Reading a nanobody interface through its mutants

The target is a pyridoxamine 5'-phosphate oxidase N-terminal domain-containing protein from Oxalobacteraceae, possibly just one domain of it: MDFNFPDDGRIADFETLEQLFGKPVLTARQESDRLHARFRDFVEGAPFMILATTGANGLDASAKGDAGGFVRVLDDKTLLIPERGGNGRNDSVRNIVGDPRVALTFLIPGNNDLLRVNGRAFVSVAPDLLEQFDRLPRCVIVVSVDEVFSQCSRAVEQSKLWASNC

The starting binder is a nanobody, numbered sequentially along its chain: QVQLQESGGGLVQPGGSLRLSCAASGSISDFLLMGWYRQPPGKQREWVATISRDDRTKYADSVKGRFAISRDNAKNTVYLQMNDLKPEDTAVYYCNALDPFLDSWGQGTQVTVSS

Predicted structure:
């Protein structure tokens, strides 16, 4: 196999990238276009997630956390994330107003599995949405679910993320 | 825009029951949420119950165990079964529907619980 890499070492096209890694091999992934019951249980049990957004300010990845069940599964295509104001910058909600694309990663302490959700979101103060939470949020991020992935994460395992002495 | 019309209100004695209906002018199967709100005399409108399109329900603490929300997509209708009614339940009851972006509200139906 002849590798023809650029002189500056930058990989800037898929042909060059595939010389290094080969073409993507897609086997059956644990992939769904909706939140089946076990995925709903994972989301509702997770006390922590990363919310990724993009917009005029660039990319953002923000930690969100509270006691388990802080993200509500409204139905198998819809998540509700409460926004209570955190850092005063409101990067996630500002990004979503300009670009609805979101990615979520849910983590449960002690569990090496991750749940990832890709979708499109909007921000709302509709009373129906606010009342889905026992402690009312300032607004609700409403996520339409496009893709769901469950995976055992070697990164979580190898990093010993859940070890008692960090 | 969907039009919502409530019916089934009236005068009832404490401990009695009423069933409210909310008829929609179009399909309700894709609405994100439907629900009931009420406005007691001289007070602000308050939430009573909601139902999602997967039939998941949530209730205000004041009505939990006494009220039941349900829906019939074939009839484009949402119901509120109200049991063990108390004078505090006296209010105008409003039906509400949320498509992802827009709330639609009915005109309201009066419920009066009086001895």
């Amino acid at each position: 196999m002849d590798f023809n890499f650029p002189d500056d070492g930058r990989i800037a096209d898929f042909e060059t990238l595939e010389q290094l890694f080969g073409k993507p091999v897609l086997t059956a992934r644990q992939e769904s276009d909706r939140l089946h019951a076990r995925f709903r249980d994972f989301v509702e049990g997770a006390p922590f997630m990363i919310l990724a957004t993009t917009g005029a300010n660039g990319l953002d990845a923000s930690a969100k956390g509270d006691a388990g069940g802080f993200v509500r599964v409204l139905d198998d295509k819809t998540l509700l994330i409460p926004e209570r104001g955190g850092n005063g910058r409101n990067d996630s909600v500002r990004n979503i107003v300009g670009d609805p694309r979101v990615a979520l990663t849910f983590l449960i302490p002690g569990n090496n599995d991750l749940l990832r959700v890709n979708g499109r979101a909007f921000v709302s103060v509709a009373p129906d949405l606010l009342e889905q939470f026992d402690r009312l949020p300032r607004c609700v991020i409403v996520v339409s679910v496009d893709e769901v992935f469950s995976q055992c994460s070697r990164a979580v395992e190898q990093s010993k993320l859940w070890a008692s002495n960090c | 825009q969907v039009q919502l019309q409530e019916s089934g209100g009236g005068l009832v004695q404490p401990g009695g029951s009423l069933r409210l209906s909310c008829a929609a002018s179009g399909s309700i199967s894709d609405f994100l949420l439907m629900g009931w709100y009420r406005q007691p005399p001289g007070k602000q409108r308050e939430w009573v119950a909601t139902i999602s399109r997967d039939d998941r329900t949530k209730y205000a603490d004041s009505v939990k165990g006494r009220f039941a929300i349900s829906r019939d997509n074939a009839k484009n209708t949402v119901y509120l079964q109200m049991n063990d009614l108390k004078p505090e339940d006296t209010a105008v009851y409003y039906c509400n529907a949320l498509d992802p972006f827009l709330d639609s509200w009915g005109q309201g139906t009066q419920v009066t619980v009086s001895s």

The target site combines strand residues such as Leu74, Asp75 and Phe122 with helical ones, including Arg40, Glu44, Asp128 and Gln132, and loop residues such as Asp134. Nothing here is measured: every structure and outcome is a computed prediction. All mutations are in the nanobody, and each mutant is built on and compared with the current lead, initially the starting design.

Problem. In CDR2, Thr50 grazes target Gln132, while Leu102 in CDR3 has no lasting partner. What does T50S + L102R do?

Solution. The mutant ranks about the same and is not kept. Ser50 only brushes target Asp128 and Gln132, and Arg102 finds no partner, so neither adds an obvious grip.

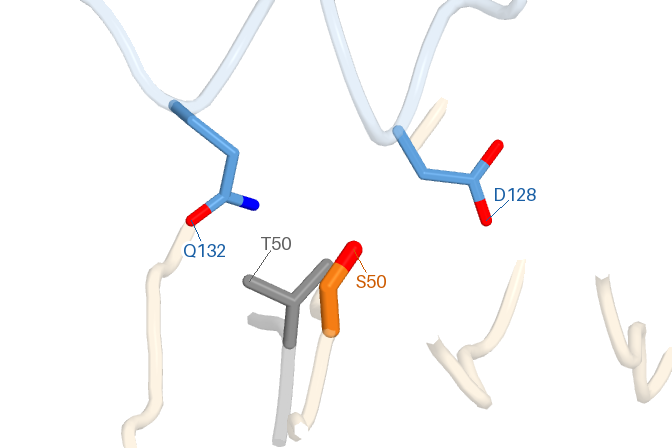
T50S near target Asp128 and Gln132, with the old side chain gray, the new one orange and target residues blue. Each close-up shows one of several predicted models, with close polar atoms joined by dashes; the text goes by what most predictions agree on, which may be fewer bonds.

Problem. In CDR1, Asp30 makes no steady contact, and Leu33 rests against target Leu74, Asp128, Leu129 and Gln132. How does D30S + L33S fare?

Solution. Predicted binding is far weaker, with no reliable pose. The likelier cause is L33S, since a small polar serine cannot fill the space between the target's leucines.

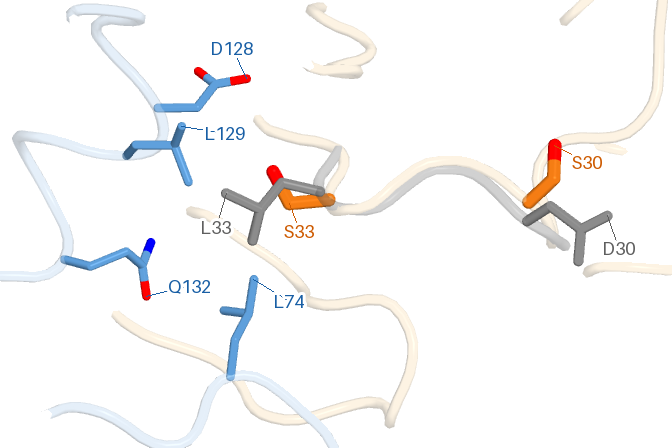
D30S + L33S overlaid on the lead's pose, with target Leu74, Asp128, Leu129 and Gln132.

Problem. Leu32 in CDR1 lies against target Leu74 and Thr78. Asp54 in CDR2 touches target Asp75 and hydrogen-bonds to the backbone of Asp76, despite their shared charge. What follows from L32R + D54N?

Solution. It ranks much worse, and its placement is uncertain. A charged arginine may suit this partly nonpolar patch poorly, though Asn54 could contribute.

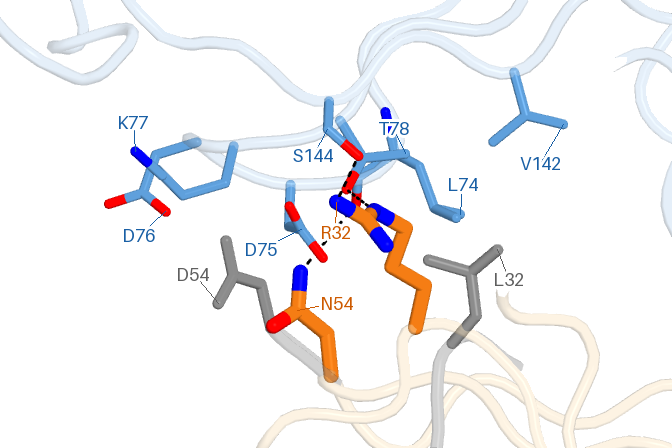
L32R + D54N with target Leu74, Asp75, Asp76 and Thr78.

Problem. Thr50 skims target Gln132, and Pro100 in CDR3 leans on target Phe122. How does T50S + P100E compare?

Solution. Predicted binding is stronger, and this becomes the current lead. Ser50 hydrogen-bonds to Gln132, Glu100 keeps the Phe122 contact, and the binder's Asp54 gains a salt bridge to target Arg40. T50S brought no gain when paired with L102R, so removing proline's backbone constraint may matter, alone or together with the serine.

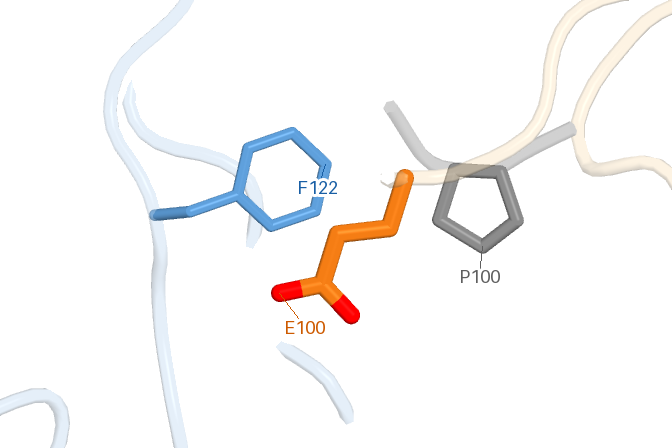
P100E beside target Phe122.

Problem. Arg53 in CDR2 forms a salt bridge with target Asp75 and a hydrogen bond with Thr78. Asp54 contacts target Arg40, Asp75 and Asp76. What about R53N + D54T?

Solution. The ranking is far worse, and no dependable pose emerges. Neutral replacements can form neither salt bridge, a plausible reason for the drop.

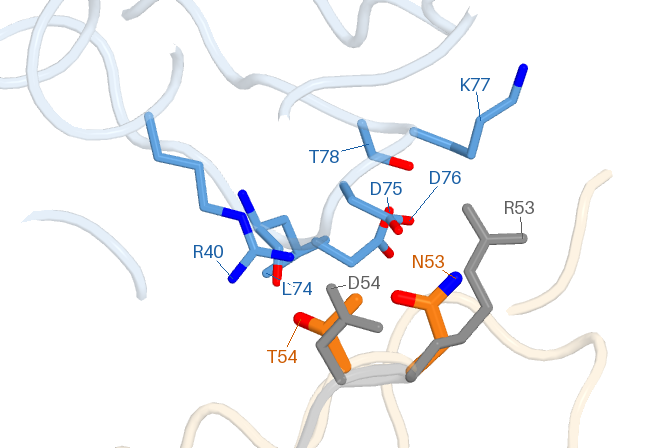
R53N + D54T overlaid on the lead's pose, with target Arg40, Asp75, Asp76 and Thr78.

Problem. Asp54 pairs with target Arg40 but sits close to acidic Asp76, and Asp103 in CDR3 is near the like-charged target Asp128. What does D54G + D103F change?

Solution. Predicted binding is essentially unchanged, and the current lead stays. Gly54 grazes target Leu74 and Asp75, while Phe103 has no stable partner. Lost attraction and relieved repulsion may cancel. Asp54 appears dispensable, which shifts suspicion for the earlier drops toward L32R and R53N.

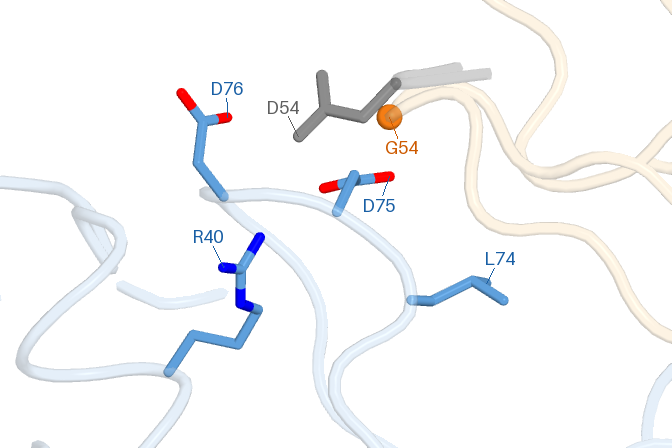
D54G with target Arg40, Leu74, Asp75 and Asp76.

Problem. Ser50 hydrogen-bonds to target Gln132, and Arg53 engages target Asp75 and Thr78. Where does S50N + R53D rank?

Solution. It ranks much worse, without a trustworthy pose. The charge reversal would set one carboxylate against another at Asp75, and the larger Asn50 may also fit poorly.

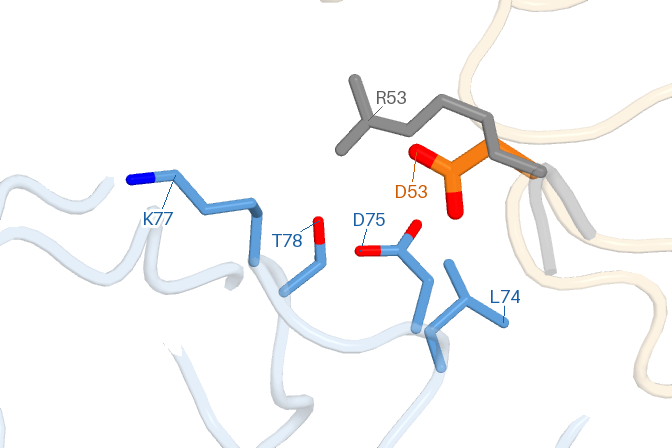
R53D overlaid on the lead's pose, with target Leu74, Asp75, Lys77 and Thr78.

Problem. In CDR3, Leu98 covers target Ala126, Asp128 and Leu129, while Leu102 has no regular contact. What happens with L98F + L102R?

Solution. This mutant ranks better and takes over as the current lead. Phe98 meets the same residues, and the binder's Leu33 gives up its contact with Leu129. Arg102 again has no partner, so fuller coverage by the aromatic ring is the likelier explanation.

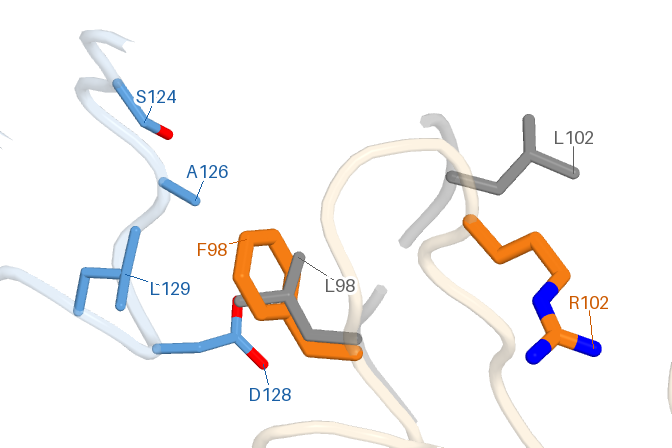
L98F + L102R with target Ser124, Ala126, Asp128 and Leu129.

Problem. Also in CDR3, Asn96 just reaches target Asp128, and Asp99 holds nothing steadily. What is the effect of N96R + D99S?

Solution. Stronger predicted binding makes this the current lead. Arg96 lies against Asp128 and forms a salt bridge with it, while Ser99 has no partner. The binder's Tyr37 gains a hydrogen bond to Asp128, and its Leu32 meets target Phe122. The new ion pair probably helps, as may removing a negative charge near an acidic surface.

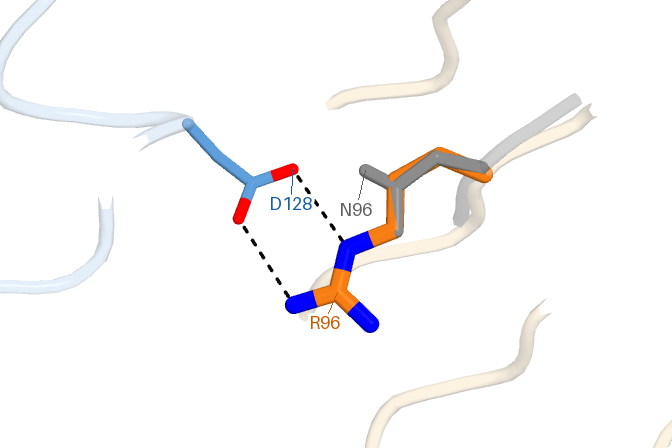
N96R beside target Asp128.

Problem. Arg56 in CDR2 forms a salt bridge with target Glu44 and bonds to the Val73 backbone, close to positive Arg40 and Arg72. Arg96 pairs with target Asp128. How does R56K + R96Q do?

Solution. Predicted binding is much weaker, and the pose is unresolved. Glutamine gives up the ion pair, and lysine keeps its charge but lacks arginine's broad hydrogen-bonding group. Either could be responsible.

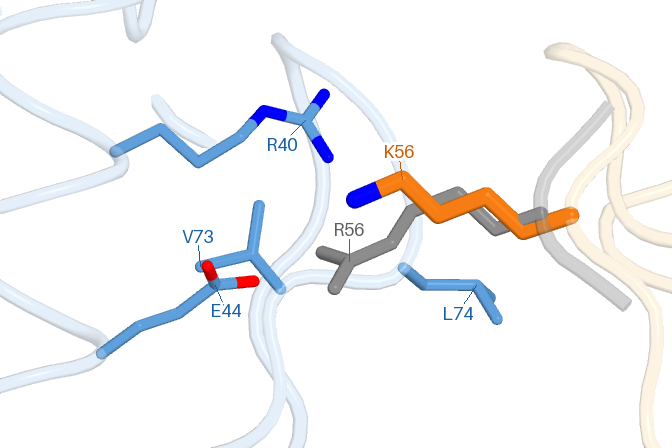
R56K with target Arg40, Glu44, Val73 and Leu74.

Problem. Arg56 holds target Glu44 and Val73. Lys58, also in CDR2, bonds to the target's Glu131 backbone, touches Gln132 and Phe133, and forms a salt bridge with Asp134. What comes of R56Y + K58Q?

Solution. The mutant ranks far worse and cannot be placed with confidence. Both positive charges are gone, presumably leaving Glu44 and Asp134 unpaired.

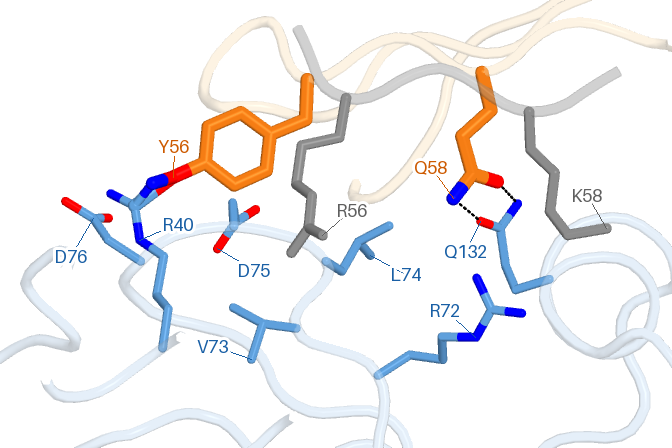
R56Y + K58Q with target Arg40, Arg72, Val73 and Gln132.

Problem. Lys58 spans target Glu131 to Asp134, and Glu100 rests on target Phe122. How does K58V + E100Q compare?

Solution. Predicted binding is far weaker. Gln100 retains Phe122, but Val58 only skims target Asp128, Glu131 and Gln132, and the binder's Ser50 loses its hydrogen bond. This points to valine, which is short and uncharged, as the main cost.

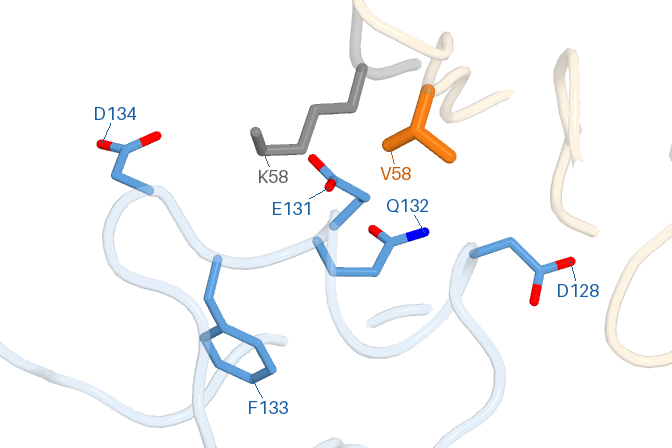
K58V with target Asp128, Glu131, Gln132, Phe133 and Asp134.

Problem. Arg56 and Lys58 each combine a salt bridge, to target Glu44 and Asp134 respectively, with a hydrogen bond to target backbone. What does R56Q + K58N do?

Solution. It ranks much worse. Gln56 bonds to the backbone of target Val73 and Leu74, and Asn58 to that of Glu131, but both salt bridges vanish. Backbone bonds apparently cannot substitute for charge pairing here.

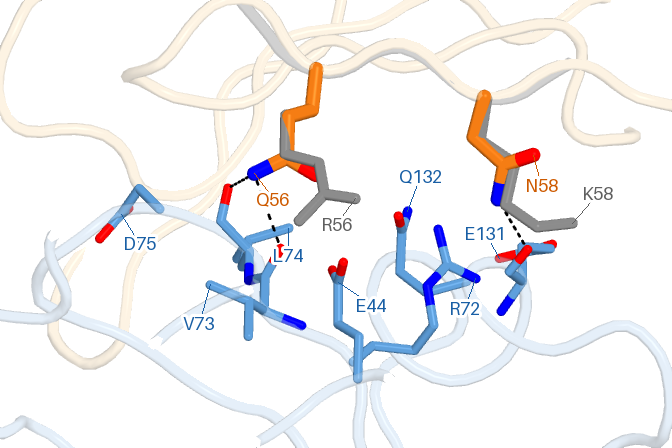
R56Q + K58N with target Glu44, Val73, Leu74 and Glu131.

Problem. Leu32 sits against target Phe122, and Arg96 pairs with target Asp128. What about L32Y + R96H?

Solution. The result is far weaker predicted binding. Tyr32 touches target Thr78 and Phe122, and His96 offers Asp128 a hydrogen bond but no salt bridge. The binder's Ser50 and Lys58 also lose hydrogen bonds. The missing charge, a shift caused by the bulky tyrosine, or both could explain this.

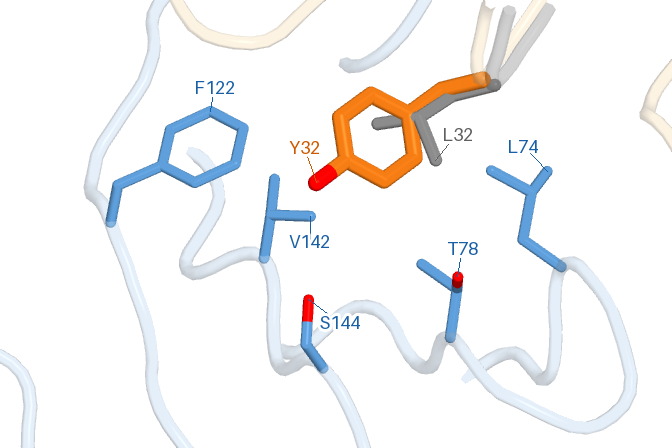
L32Y with target Leu74, Thr78 and Phe122.

Problem. Leu33 contacts target Leu74, Asp128 and Gln132. Ser52 in CDR2 nestles against Leu74 and bonds to its backbone. How does L33S + S52N fare?

Solution. It ranks far worse, with no convincing pose. L33S again accompanies a large drop, suggesting that nonpolar bulk matters there, although Asn52 might also crowd Leu74.

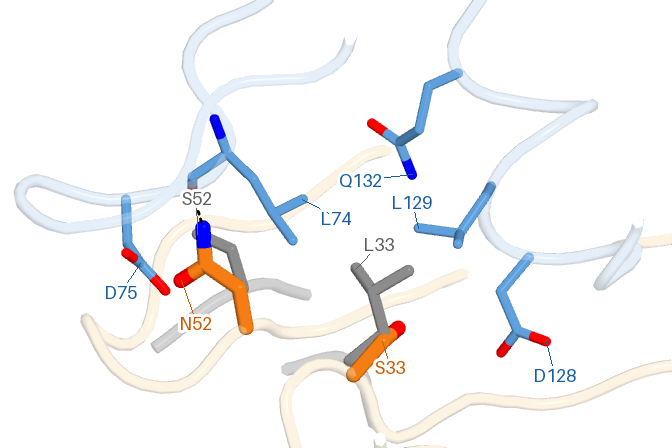
L33S + S52N overlaid on the lead's pose, with target Leu74, Asp128, Leu129 and Gln132.

Problem. Arg53 binds target Asp75 and Thr78, while Glu100 touches target Phe122. Where does R53H + E100W land?

Solution. Predicted binding is much weaker, and the orientation is in doubt. Histidine is shorter than arginine and mostly neutral, so it probably serves Asp75 poorly. Tryptophan may also be too large.

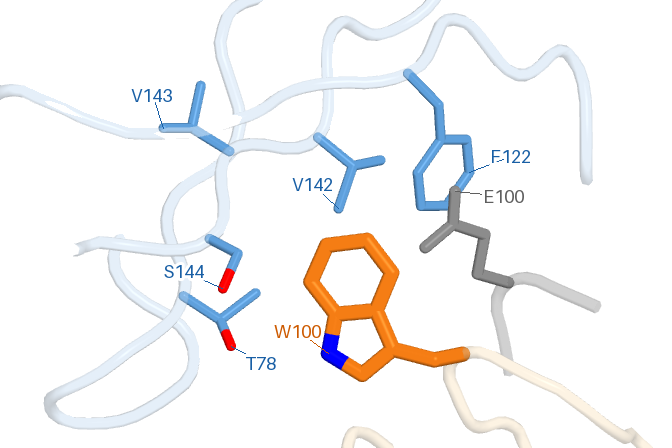
E100W with target Thr78, Phe122 and Val142.

Problem. Arg96 pairs with target Asp128, and Phe98 covers target Ala126, Asp128 and Leu129. What follows from R96N + F98Q?

Solution. The ranking is far worse, with no settled pose. Earlier leads had a defined pose with Asn96, so polar glutamine on the nonpolar Ala126 and Leu129 patch likely compounds the lost salt bridge.

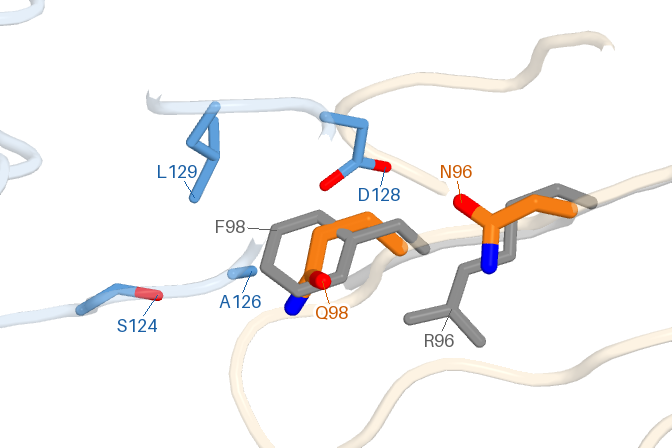
R96N + F98Q with target Ser124, Ala126, Asp128 and Leu129.

Problem. Lys58 reaches target Glu131 through Asp134, and Glu100 lies on target Phe122. What does K58H + E100Y do?

Solution. Much weaker binding is predicted, and the pose is unreliable. Histidine probably cannot replace lysine's link to Asp134, though the ring at position 100 may share the blame.

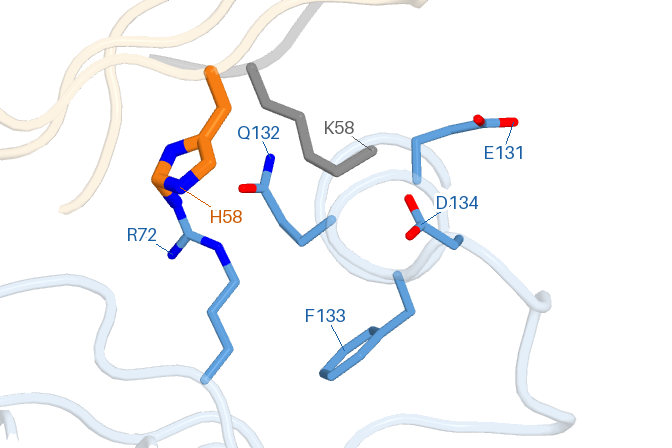
K58H with target Glu131, Gln132, Phe133 and Asp134.

The best design carries T50S + N96R + L98F + D99S + P100E + L102R. It ranks far better than the start and has a confidently predicted interface: QVQLQESGGGLVQPGGSLRLSCAASGSISDFLLMGWYRQPPGKQREWVASISRDDRTKYADSVKGRFAISRDNAKNTVYLQMNDLKPEDTAVYYCRAFSEFRDSWGQGTQVTVSS

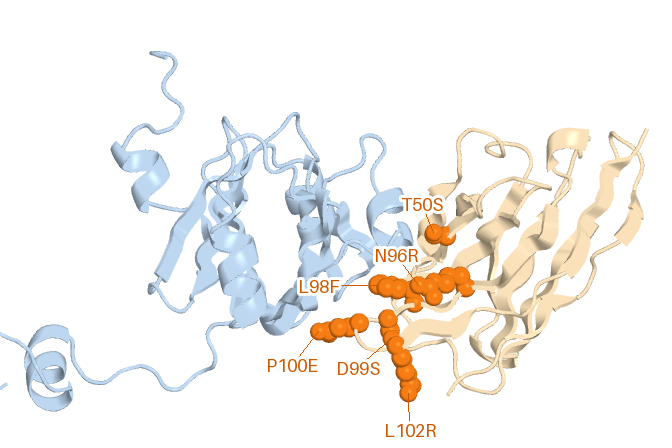
The final complex, with the target pale blue, the binder pale orange and side chains that differ from the start as orange spheres.

Against this target, the predictions favor long, positive side chains facing the acidic residues: binder Arg53 for target Asp75, Arg56 for Glu44, Lys58 for Asp134 and Arg96 for Asp128. They also favor nonpolar cover, with binder Leu33 on target Leu74, Phe98 on Ala126 and Leu129, and Leu32 on Phe122. The binder's small Ser50 and Ser52 supply hydrogen bonds to target Gln132 and the Leu74 backbone, while its framework Tyr37 and Trp47 meet Asp128 and Glu131. Binder positions 54, 102 and 103 seem more forgiving.

The predictions argue against neutralizing or reversing those positive charges, or putting polar side chains at binder positions 32, 33 and 98. Large rings at position 100 earn no support, though they appear only alongside a lost salt-bridge partner. Since all mutations come in pairs, each single-position preference remains an inference.